# Interface substitutions in a minibinder against a DUF5071 protein

The target is a DUF5071 domain-containing protein from Leminorella grimontii.

Target sequence: METEWYSERNQRELNLIYPNIADNMKMLPELDKSTIQDVIAFLLALFESSHVENICYARRQLWQISPSWLEAHFLPVVETLSCLGLFDYEDDWLYRRLLEAIAHSPALLEQAIVRGEGALNLEVLEAAEDFRRYLPNGTNYFVTFLAQEDLERGK

Starting binder sequence: SYREKVEYVVSLLRKYGDNEKFGLNFDEVVEKIKEILKKKGFSEGKTASLISSAILEYEARKR

Co-folded model of the target and the binder:
């Protein structure tokens, strides 16, 4: 079975924000601040859906973005959007979707884990503990993400 | 545990996705697994998270 995730609608809507960004997500850090925020808001909104395709699409797109840029800029953008009710660290399923999407950026992943360790929701605490185990040892999860990025490096 | 549930869903992805006897495309496999998890009592949100996590692992293991 072909396992490549495909979403024509997500591609088209993303490209309406900035031409061809859906195929060039690695250039996102070079764009103006309002465009960056609009693209990230679109991707995070896909995490709120119960549609597996949308979750996987958003995760793959976030994986294209430079880990060092994400370490510096991602959480401030997420926090700004969270004032709009998009994200809180008490929804354990949205939290796991975020952690999987940023696992290619270890320093950012640790920052997000620390935020989840302050949560009241015990399932958020479980997720934070699960991902903290991944940080020091590298897991199939983490190794998997790195292997995926290597395969797409030349695009 | 969450990871144990993810491994179960990976097994379902292999069963329905790798077996040409079923003739299912990817979307049909996902819908089949959603039905199975719903019958086991998982919420829609938990089901989506388990399947999306399992897809990530499934794709990695095929490479």
């Amino acid at each position: 079975m072909e396992t490549e995730w495909y979403s024509e609608r997500n591609q088209r809507e993303l490209n309406l924000i900035y031409p061809n960004i859906a195929d060039n997500m690695k250039m996102l850090p070079e764009l103006d601040k309002s465009t960056i925020q609009d693209v990230i808001a679109f991707l995070l909104a896909l995490f709120e859906s119960s549609h597996v395709e949308n979750i996987c699409y958003a995760r793959r797109q976030l994986w294209q973005i430079s880990p060092s840029w994400l370490e510096a800029h991602f959480l401030p953008v997420v926090e700004t959007l969270s004032c709009l009710g998009l994200f809180d660290y008490e929804d354990d399923w949205l939290y796991r979707r975020l952690l999987e999407a940023i696992a290619h950026s270890p320093a950012l992943l640790e920052q997000a884990i620390v935020r989840g360790e302050g949560a009241l929701n015990l399932e958020v605490l479980e997720a934070a503990e699960d991902f903290r185990r991944y940080l020091p040892n590298g897991t199939n999860y983490f190794v998997t993400f790195l292997a995926q990025e290597d395969l797409e490096r030349g695009k | 545990s969450y990871r144990e549930k993810v491994e179960y869903v990976v097994s379902l992805l292999r069963k329905y996705g790798d077996n040409e006897k079923f003739g299912l495309n990817f979307d049909e496999v996902v819908e089949k697994i959603k039905e199975i998890l719903k019958k086991k009592g998982f919420s829609e949100g938990k089901t989506a998270s388990l399947i999306s996590s399992a897809i990530l692992e499934y794709e990695a293991r095929k490479r």

All structures and binding effects described here are computational predictions, and none has been measured.

## Binder helix 3 and the target surface it faces

The first step, Phe26→Pro + Asp27→Lys + Glu57→Ile in the binder, is predicted to be advantageous over the starting design. In helix 2, Asp27 lies near the target's Glu53, and lysine removes this pairing of like charges without forming a steady contact of its own. In helix 3, Glu57 only grazes target Asn140, Tyr141 and Thr144, whereas the nonpolar isoleucine rests against target Phe142. Position 26 has no steady partner before or after. Charge relief and hydrophobic packing may both contribute, but their effects cannot be separated. This variant becomes the reference, the best design so far, on which further substitutions are made and judged.

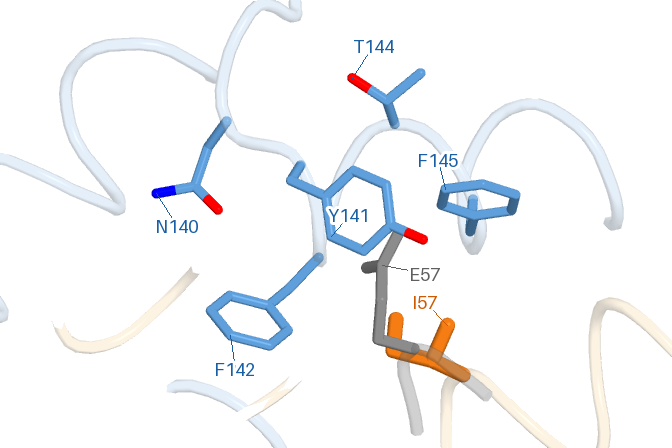
Glu57→Ile near target Asn140, Tyr141, Phe142 and Thr144, with the old side chain gray, the new one orange and target residues blue. In every panel, a dashed line is a polar contact in that particular model; the text goes by what most predictions agree on, which may be fewer bonds.

Ser52→Arg is expected to hurt severely and is discarded. In the middle of helix 3, Ser52 fits against target Ile55 and hydrogen-bonds through its backbone to target Arg59. With arginine, the binder can no longer be placed reliably. A long, positive side chain probably finds too little room here, and the nearby target arginine may also repel it.

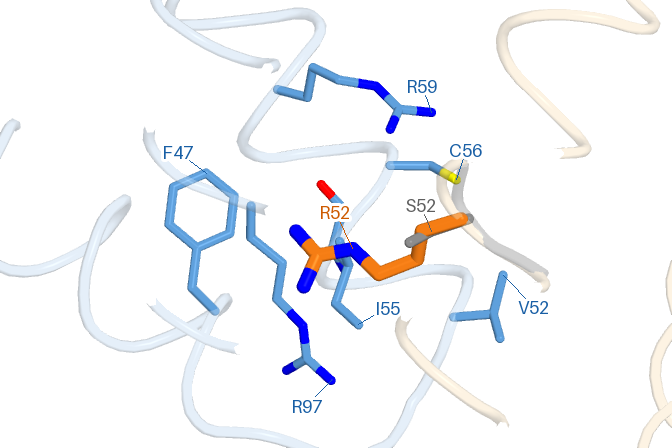
Ser52→Arg, overlaid on the reference pose, with target Ile55, Cys56, Arg59 and Arg97.

Ile51→Val is predicted to be tolerated, with no clear gain, so isoleucine stays. Valine is one carbon smaller but preserves the hydrophobic contact with target Val52, which may explain the similar result. Elsewhere, binder Arg3 picks up a contact with target Phe145.

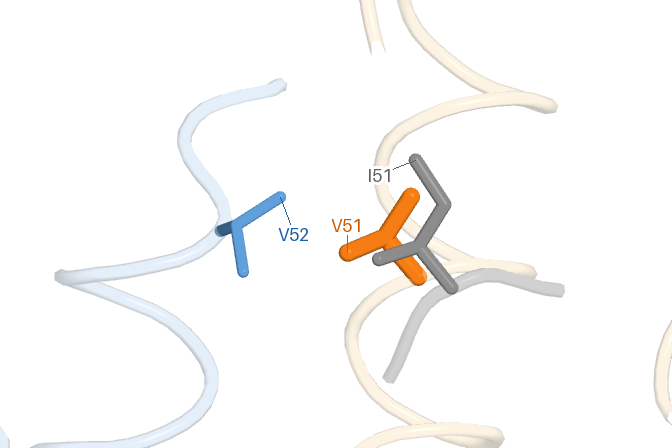
Ile51→Val beside target Val52.

The combination Glu31→Ile + Ala48→Val + Ser52→Gly is predicted to be highly damaging and is not kept. In the reference, Glu31 has no steady target partner, Ala48 sits against target Ser50, and Ser52 meets target Ile55 and Arg59. The variant yields no dependable bound arrangement. Branched valine could crowd the space at position 48, while glycine removes a packing side chain and tends to loosen helices, but no single substitution can be blamed.

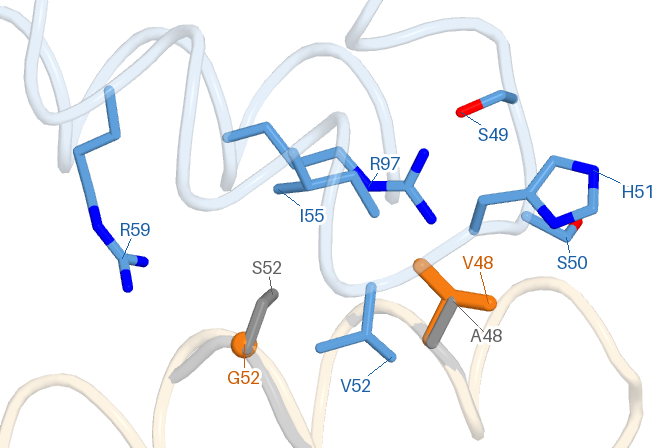
Ala48→Val + Ser52→Gly, overlaid on the reference pose, with target Ser50, Val52, Ile55 and Arg59.

Lys46→Glu + Ala48→Glu + Arg63→Pro is also expected to hurt greatly, leaving the reference unchanged. Lys46 forms a salt bridge with target Glu123 in the reference, an attraction that glutamate would turn into repulsion. Glu48 would bring bulk and charge to the spot where a methyl group meets target Ser50, while the terminal Arg63 has no steady contact to lose. These explanations are inferences, since the variant's position on the target is uncertain.

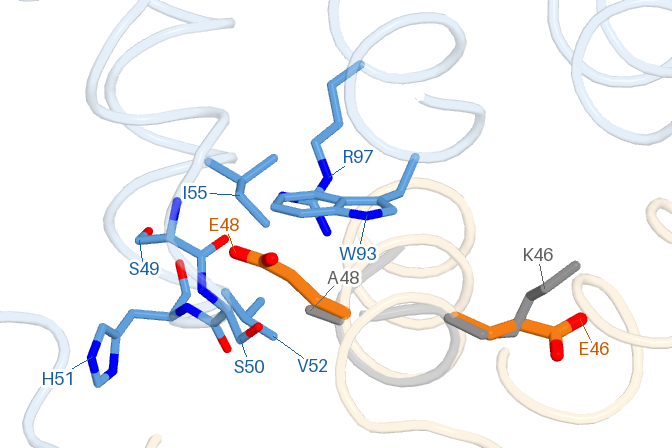
Lys46→Glu + Ala48→Glu, overlaid on the reference pose, with target Ser50, Val52, Trp93 and Arg97.

Taken alone, Arg63→Tyr is predicted to be neutral and is not adopted. Neither side chain engages the target persistently from the binder's C-terminus, consistent with a position outside the interface. A new contact between binder Leu56 and target Trp63 brings no evident benefit.

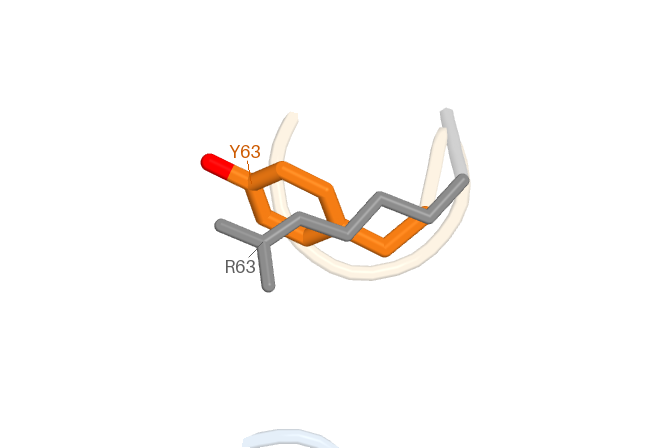
Arg63→Tyr, with the old binder overlaid on the new pose and no target residue near enough to draw.

The step Ile51→Leu is predicted to be tolerated without improving on the reference, which keeps Ile51. Leucine still lies against target Val52. Around it, binder Lys34 gains a salt bridge with target Glu53, and binder Leu50 and Leu56 reach target Trp93 and Trp63, respectively, while binder Val30 loses target Val52. Together with the valine result, this suggests that position 51 accepts moderately sized aliphatic side chains of different shapes.

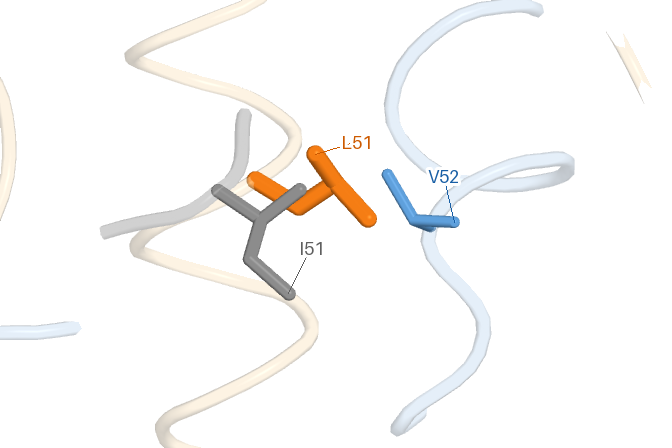
Ile51→Leu beside target Val52.

Ala48→Leu is predicted to be severely damaging and is rejected. Where alanine rests on target Ser50, leucine meets target Val52 and Phe145, and the binder adopts a different pose. The likely reason is that the original arrangement has space for only a small side chain, so the new hydrophobic contacts come at the cost of the overall fit. Crowding here could also have contributed in the earlier combinations containing Val48 or Glu48.

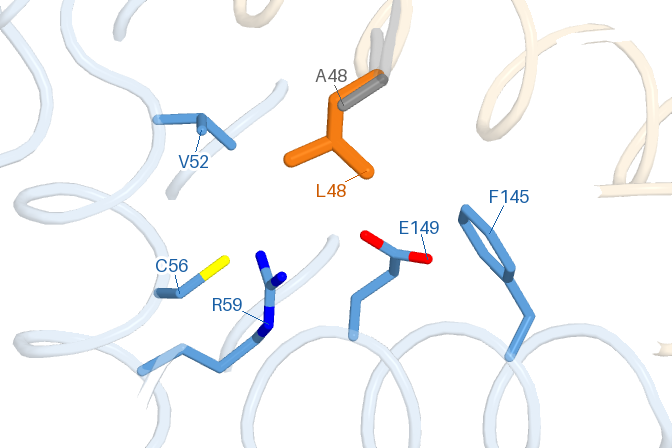
Ala48→Leu, with the old binder overlaid on the new pose, near target Val52, Cys56, Arg59 and Phe145.

## The target's N-terminus and the surface around its Arg59

Val30→Ile + Leu56→Ile is expected to help, and both substitutions enter the reference. In helix 2, the larger Ile30 keeps the contact with target Val52 and also reaches target Trp5. In helix 3, Leu56 only brushes target Arg59, whereas isoleucine settles against target Arg59, Glu100 and Phe142. Its branch lies closer to the backbone, which may suit a surface formed by an aromatic ring and the carbon stems of charged side chains. The step does not show which substitution matters more.

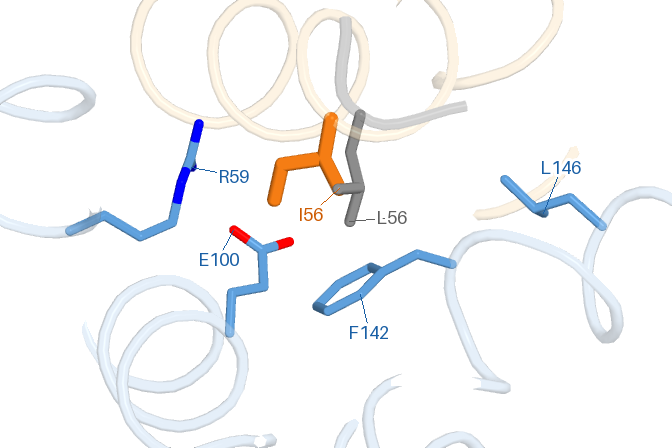
Leu56→Ile among target Arg59, Glu100, Phe142 and Leu146.

Against this new reference, Tyr58→Met is predicted to be damaging, so tyrosine is retained. Tyr58 extends from helix 3 to target Met1 and Thr3, while methionine finds no lasting partner. Binder Val29 and Ile30 also lose target Met1 and Trp5, respectively, although binder Lys27 gains contact with that tryptophan. The broad, rigid ring may support the target's N-terminal segment better than a flexible chain does.

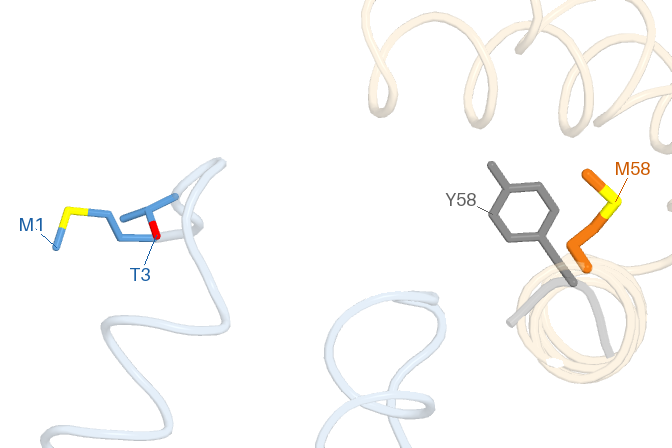
Tyr58→Met near target Met1 and Thr3.

## The start of helix 3 and target Trp93

Gly45→Arg + Lys46→Val is expected to hurt badly and is set aside. Gly45 hydrogen-bonds through its backbone to target Arg97; arginine instead forms a salt bridge with target Asp91 and leans on target Trp93. The short Val46 retains little of lysine's contact with that ring. The binder shifts, helix 2 loses packing on target Met1 and Val52, and binder Glu31 approaches the like-charged target Glu53. These costs appear to outweigh both the salt bridge and new contacts from binder Ser52 to target Arg59 and Arg97.

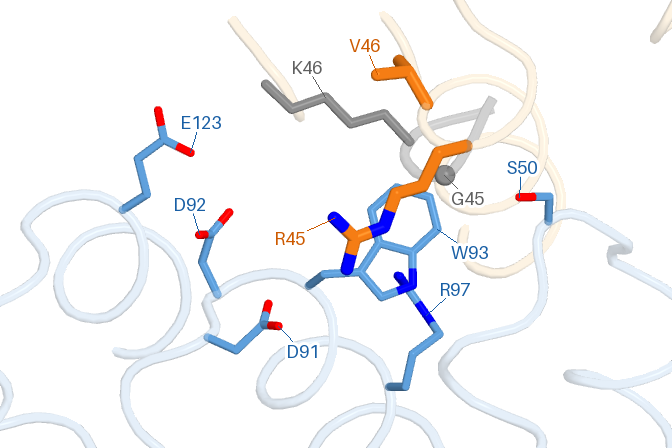
Gly45→Arg + Lys46→Val near target Asp91, Trp93, Arg97 and Glu123.

Ser49→Thr is predicted to be tolerated but offers no advantage, and serine remains. Both residues lie against target Trp93 and form hydrogen bonds to its backbone and to target Arg97. The shared hydroxyl group probably does the important work, with threonine's extra methyl making little difference.

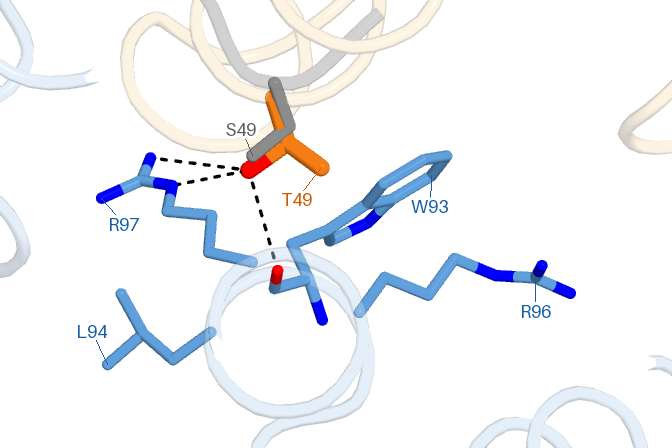
Ser49→Thr beside target Trp93, Leu94, Arg96 and Arg97.

## Contacts along helices 1 and 3

The pair Ile51→Trp + Arg61→Met is predicted to be strongly damaging and is dropped. Tryptophan still touches target Val52, while methionine gives up Arg61's glancing contacts with target Leu146 and Asp150. Binder Pro26, Val29 and Tyr58 all part from target Met1, although binder Lys27 gains target Trp5 and binder Ile30 gains target Glu53. The bulky indole may disturb neighbouring packing, but a contribution from Met61 cannot be excluded.

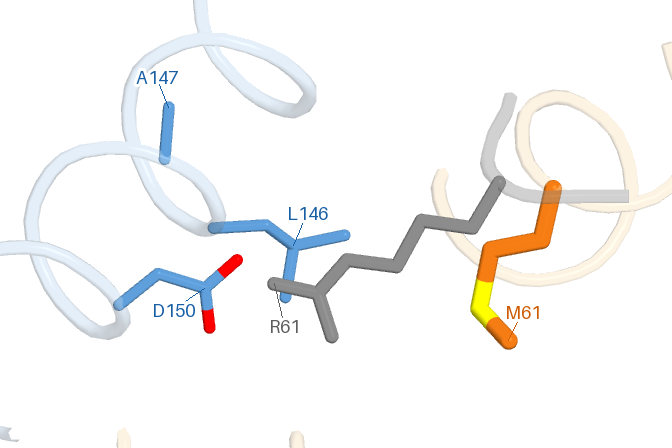
Arg61→Met near target Leu146, Ala147 and Asp150.

Gly17→Ala + Ile51→Val + Ile56→Leu is expected to hurt, so the reference stands. In helix 1, alanine loses the hydrogen bond between the backbones of Gly17 and target Met1, and binder Pro26, Val29 and Tyr58 again lose that methionine. Val51 keeps target Val52, while Leu56 keeps target Arg59, Glu100 and Phe142 and adds target Trp63. Since Val51 alone is neutral in an earlier reference, suspicion falls on Ala17 or the altered fit at position 56, though neither is isolated.

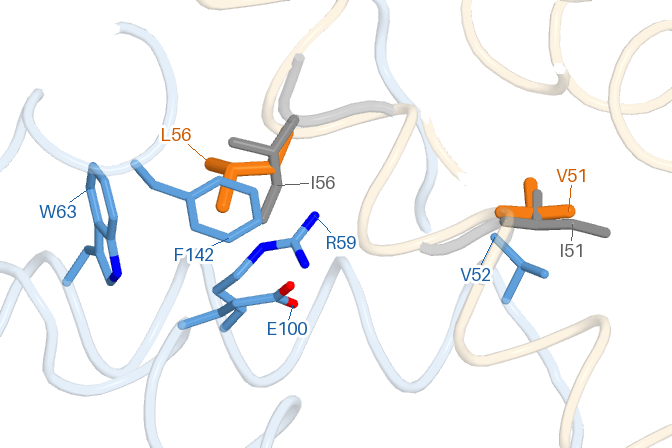
Ile51→Val + Ile56→Leu with target Val52, Arg59, Trp63, Glu100 and Phe142.

Arg3→Ile + Lys62→Met is likewise predicted to be damaging and is not carried forward. In helix 1, Arg3 lies against target Phe145, whereas isoleucine meets target Asp130, a charged partner poorly matched to a hydrocarbon. Met62 loses lysine's faint contact with target Met1, and the backbone hydrogen bond from binder Gly45 to target Arg97 disappears. Any of these changes could contribute.

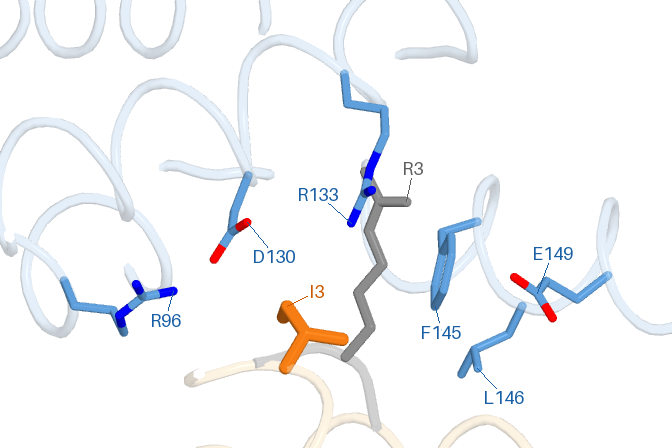
Arg3→Ile near target Asp130, Arg133, Phe145 and Glu149.

## The two ends of helix 3

Gly45→Tyr is predicted to be advantageous and joins the reference. Tyrosine preserves the backbone hydrogen bond to target Arg97, nestles among target Glu48, Asp91, Trp93 and Arg97, and hydrogen-bonds to that aspartate. A ring tipped with a hydroxyl seems well suited to this partly aromatic, partly charged patch. The position evidently has room, so size at position 45 is unlikely by itself to explain the earlier Arg45 + Val46 result.

Elsewhere, binder Ala48 and Leu50 gain target Val52 and Trp93, respectively. The benefit holds even though binder Arg14 approaches the like-charged target Arg153, and binder Ile30, Ile55 and Ile57 lose their respective contacts with target Val52, Cys56 and Leu146.

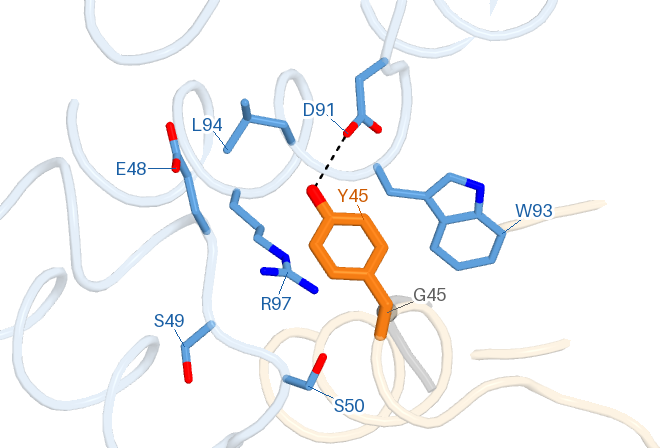
Gly45→Tyr among target Glu48, Asp91, Trp93 and Arg97.

Ala48→Ile + Glu59→Lys + Ala60→Ser is expected to hurt severely and is rejected. No reliable complex emerges, so any explanation rests on the reference. Isoleucine would crowd the site where Ala48 meets target Ser50 and Val52. Lysine would replace Glu59's salt bridge to target Arg60 with like charges, and serine would add polarity where Ala60 touches target Leu146. The individual costs are unresolved.

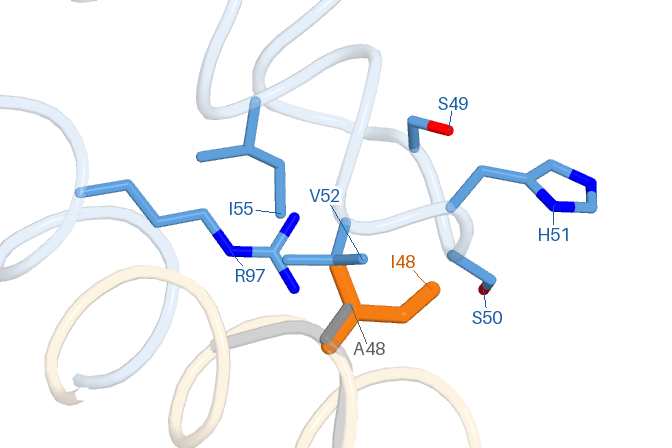
Ala48→Ile, overlaid on the reference pose, with target Ser50, Val52, Ile55 and Arg97.

## The interface as a whole

The best design carries Phe26→Pro + Asp27→Lys + Val30→Ile + Gly45→Tyr + Leu56→Ile + Glu57→Ile. Together these are predicted to be highly advantageous relative to the start, and the interface is modelled with confidence.

Final binder sequence: SYREKVEYVVSLLRKYGDNEKFGLNPKEVIEKIKEILKKKGFSEYKTASLISSAIIIYEARKR

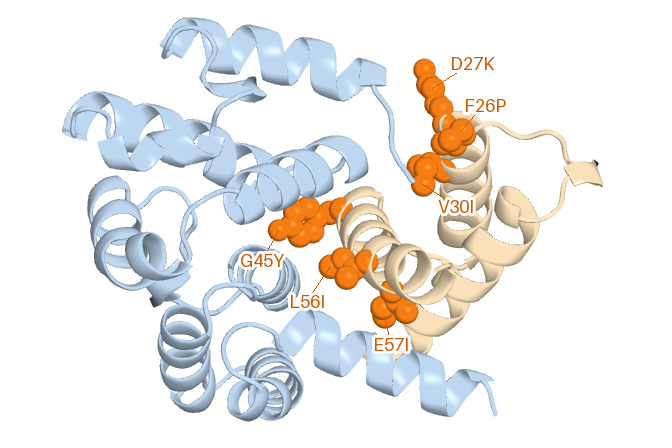
The final complex, with the target pale blue, the binder pale orange and side chains that differ from the start shown as orange spheres.

The predictions favor an interface carried by binder helix 3. At its start, they favor tyrosine at position 45 against target Asp91, Trp93 and Arg97, and accept either serine or threonine at 49 for hydrogen bonding. In the middle, they favor the small Ala48 and Ser52, with isoleucine, valine or leucine at 51 against target Val52. Farther along, the preferred design has isoleucines at 56 and 57 and pairs Glu59 with target Arg60. Those choices, like Pro26, Lys27 and Ile30 in helix 2, are supported only in combinations. Tyrosine is preferred to methionine at 58, beside target Met1.

The predictions argue against enlarging Ala48, placing arginine at 52 or loosening the contacts with the target's N-terminus. Combinations that put glycine at 52, put tryptophan at 51 or reverse the charge of Lys46 or Glu59 are also expected to hurt greatly. Added contacts appear most useful when they leave helix 3 seated in its original place.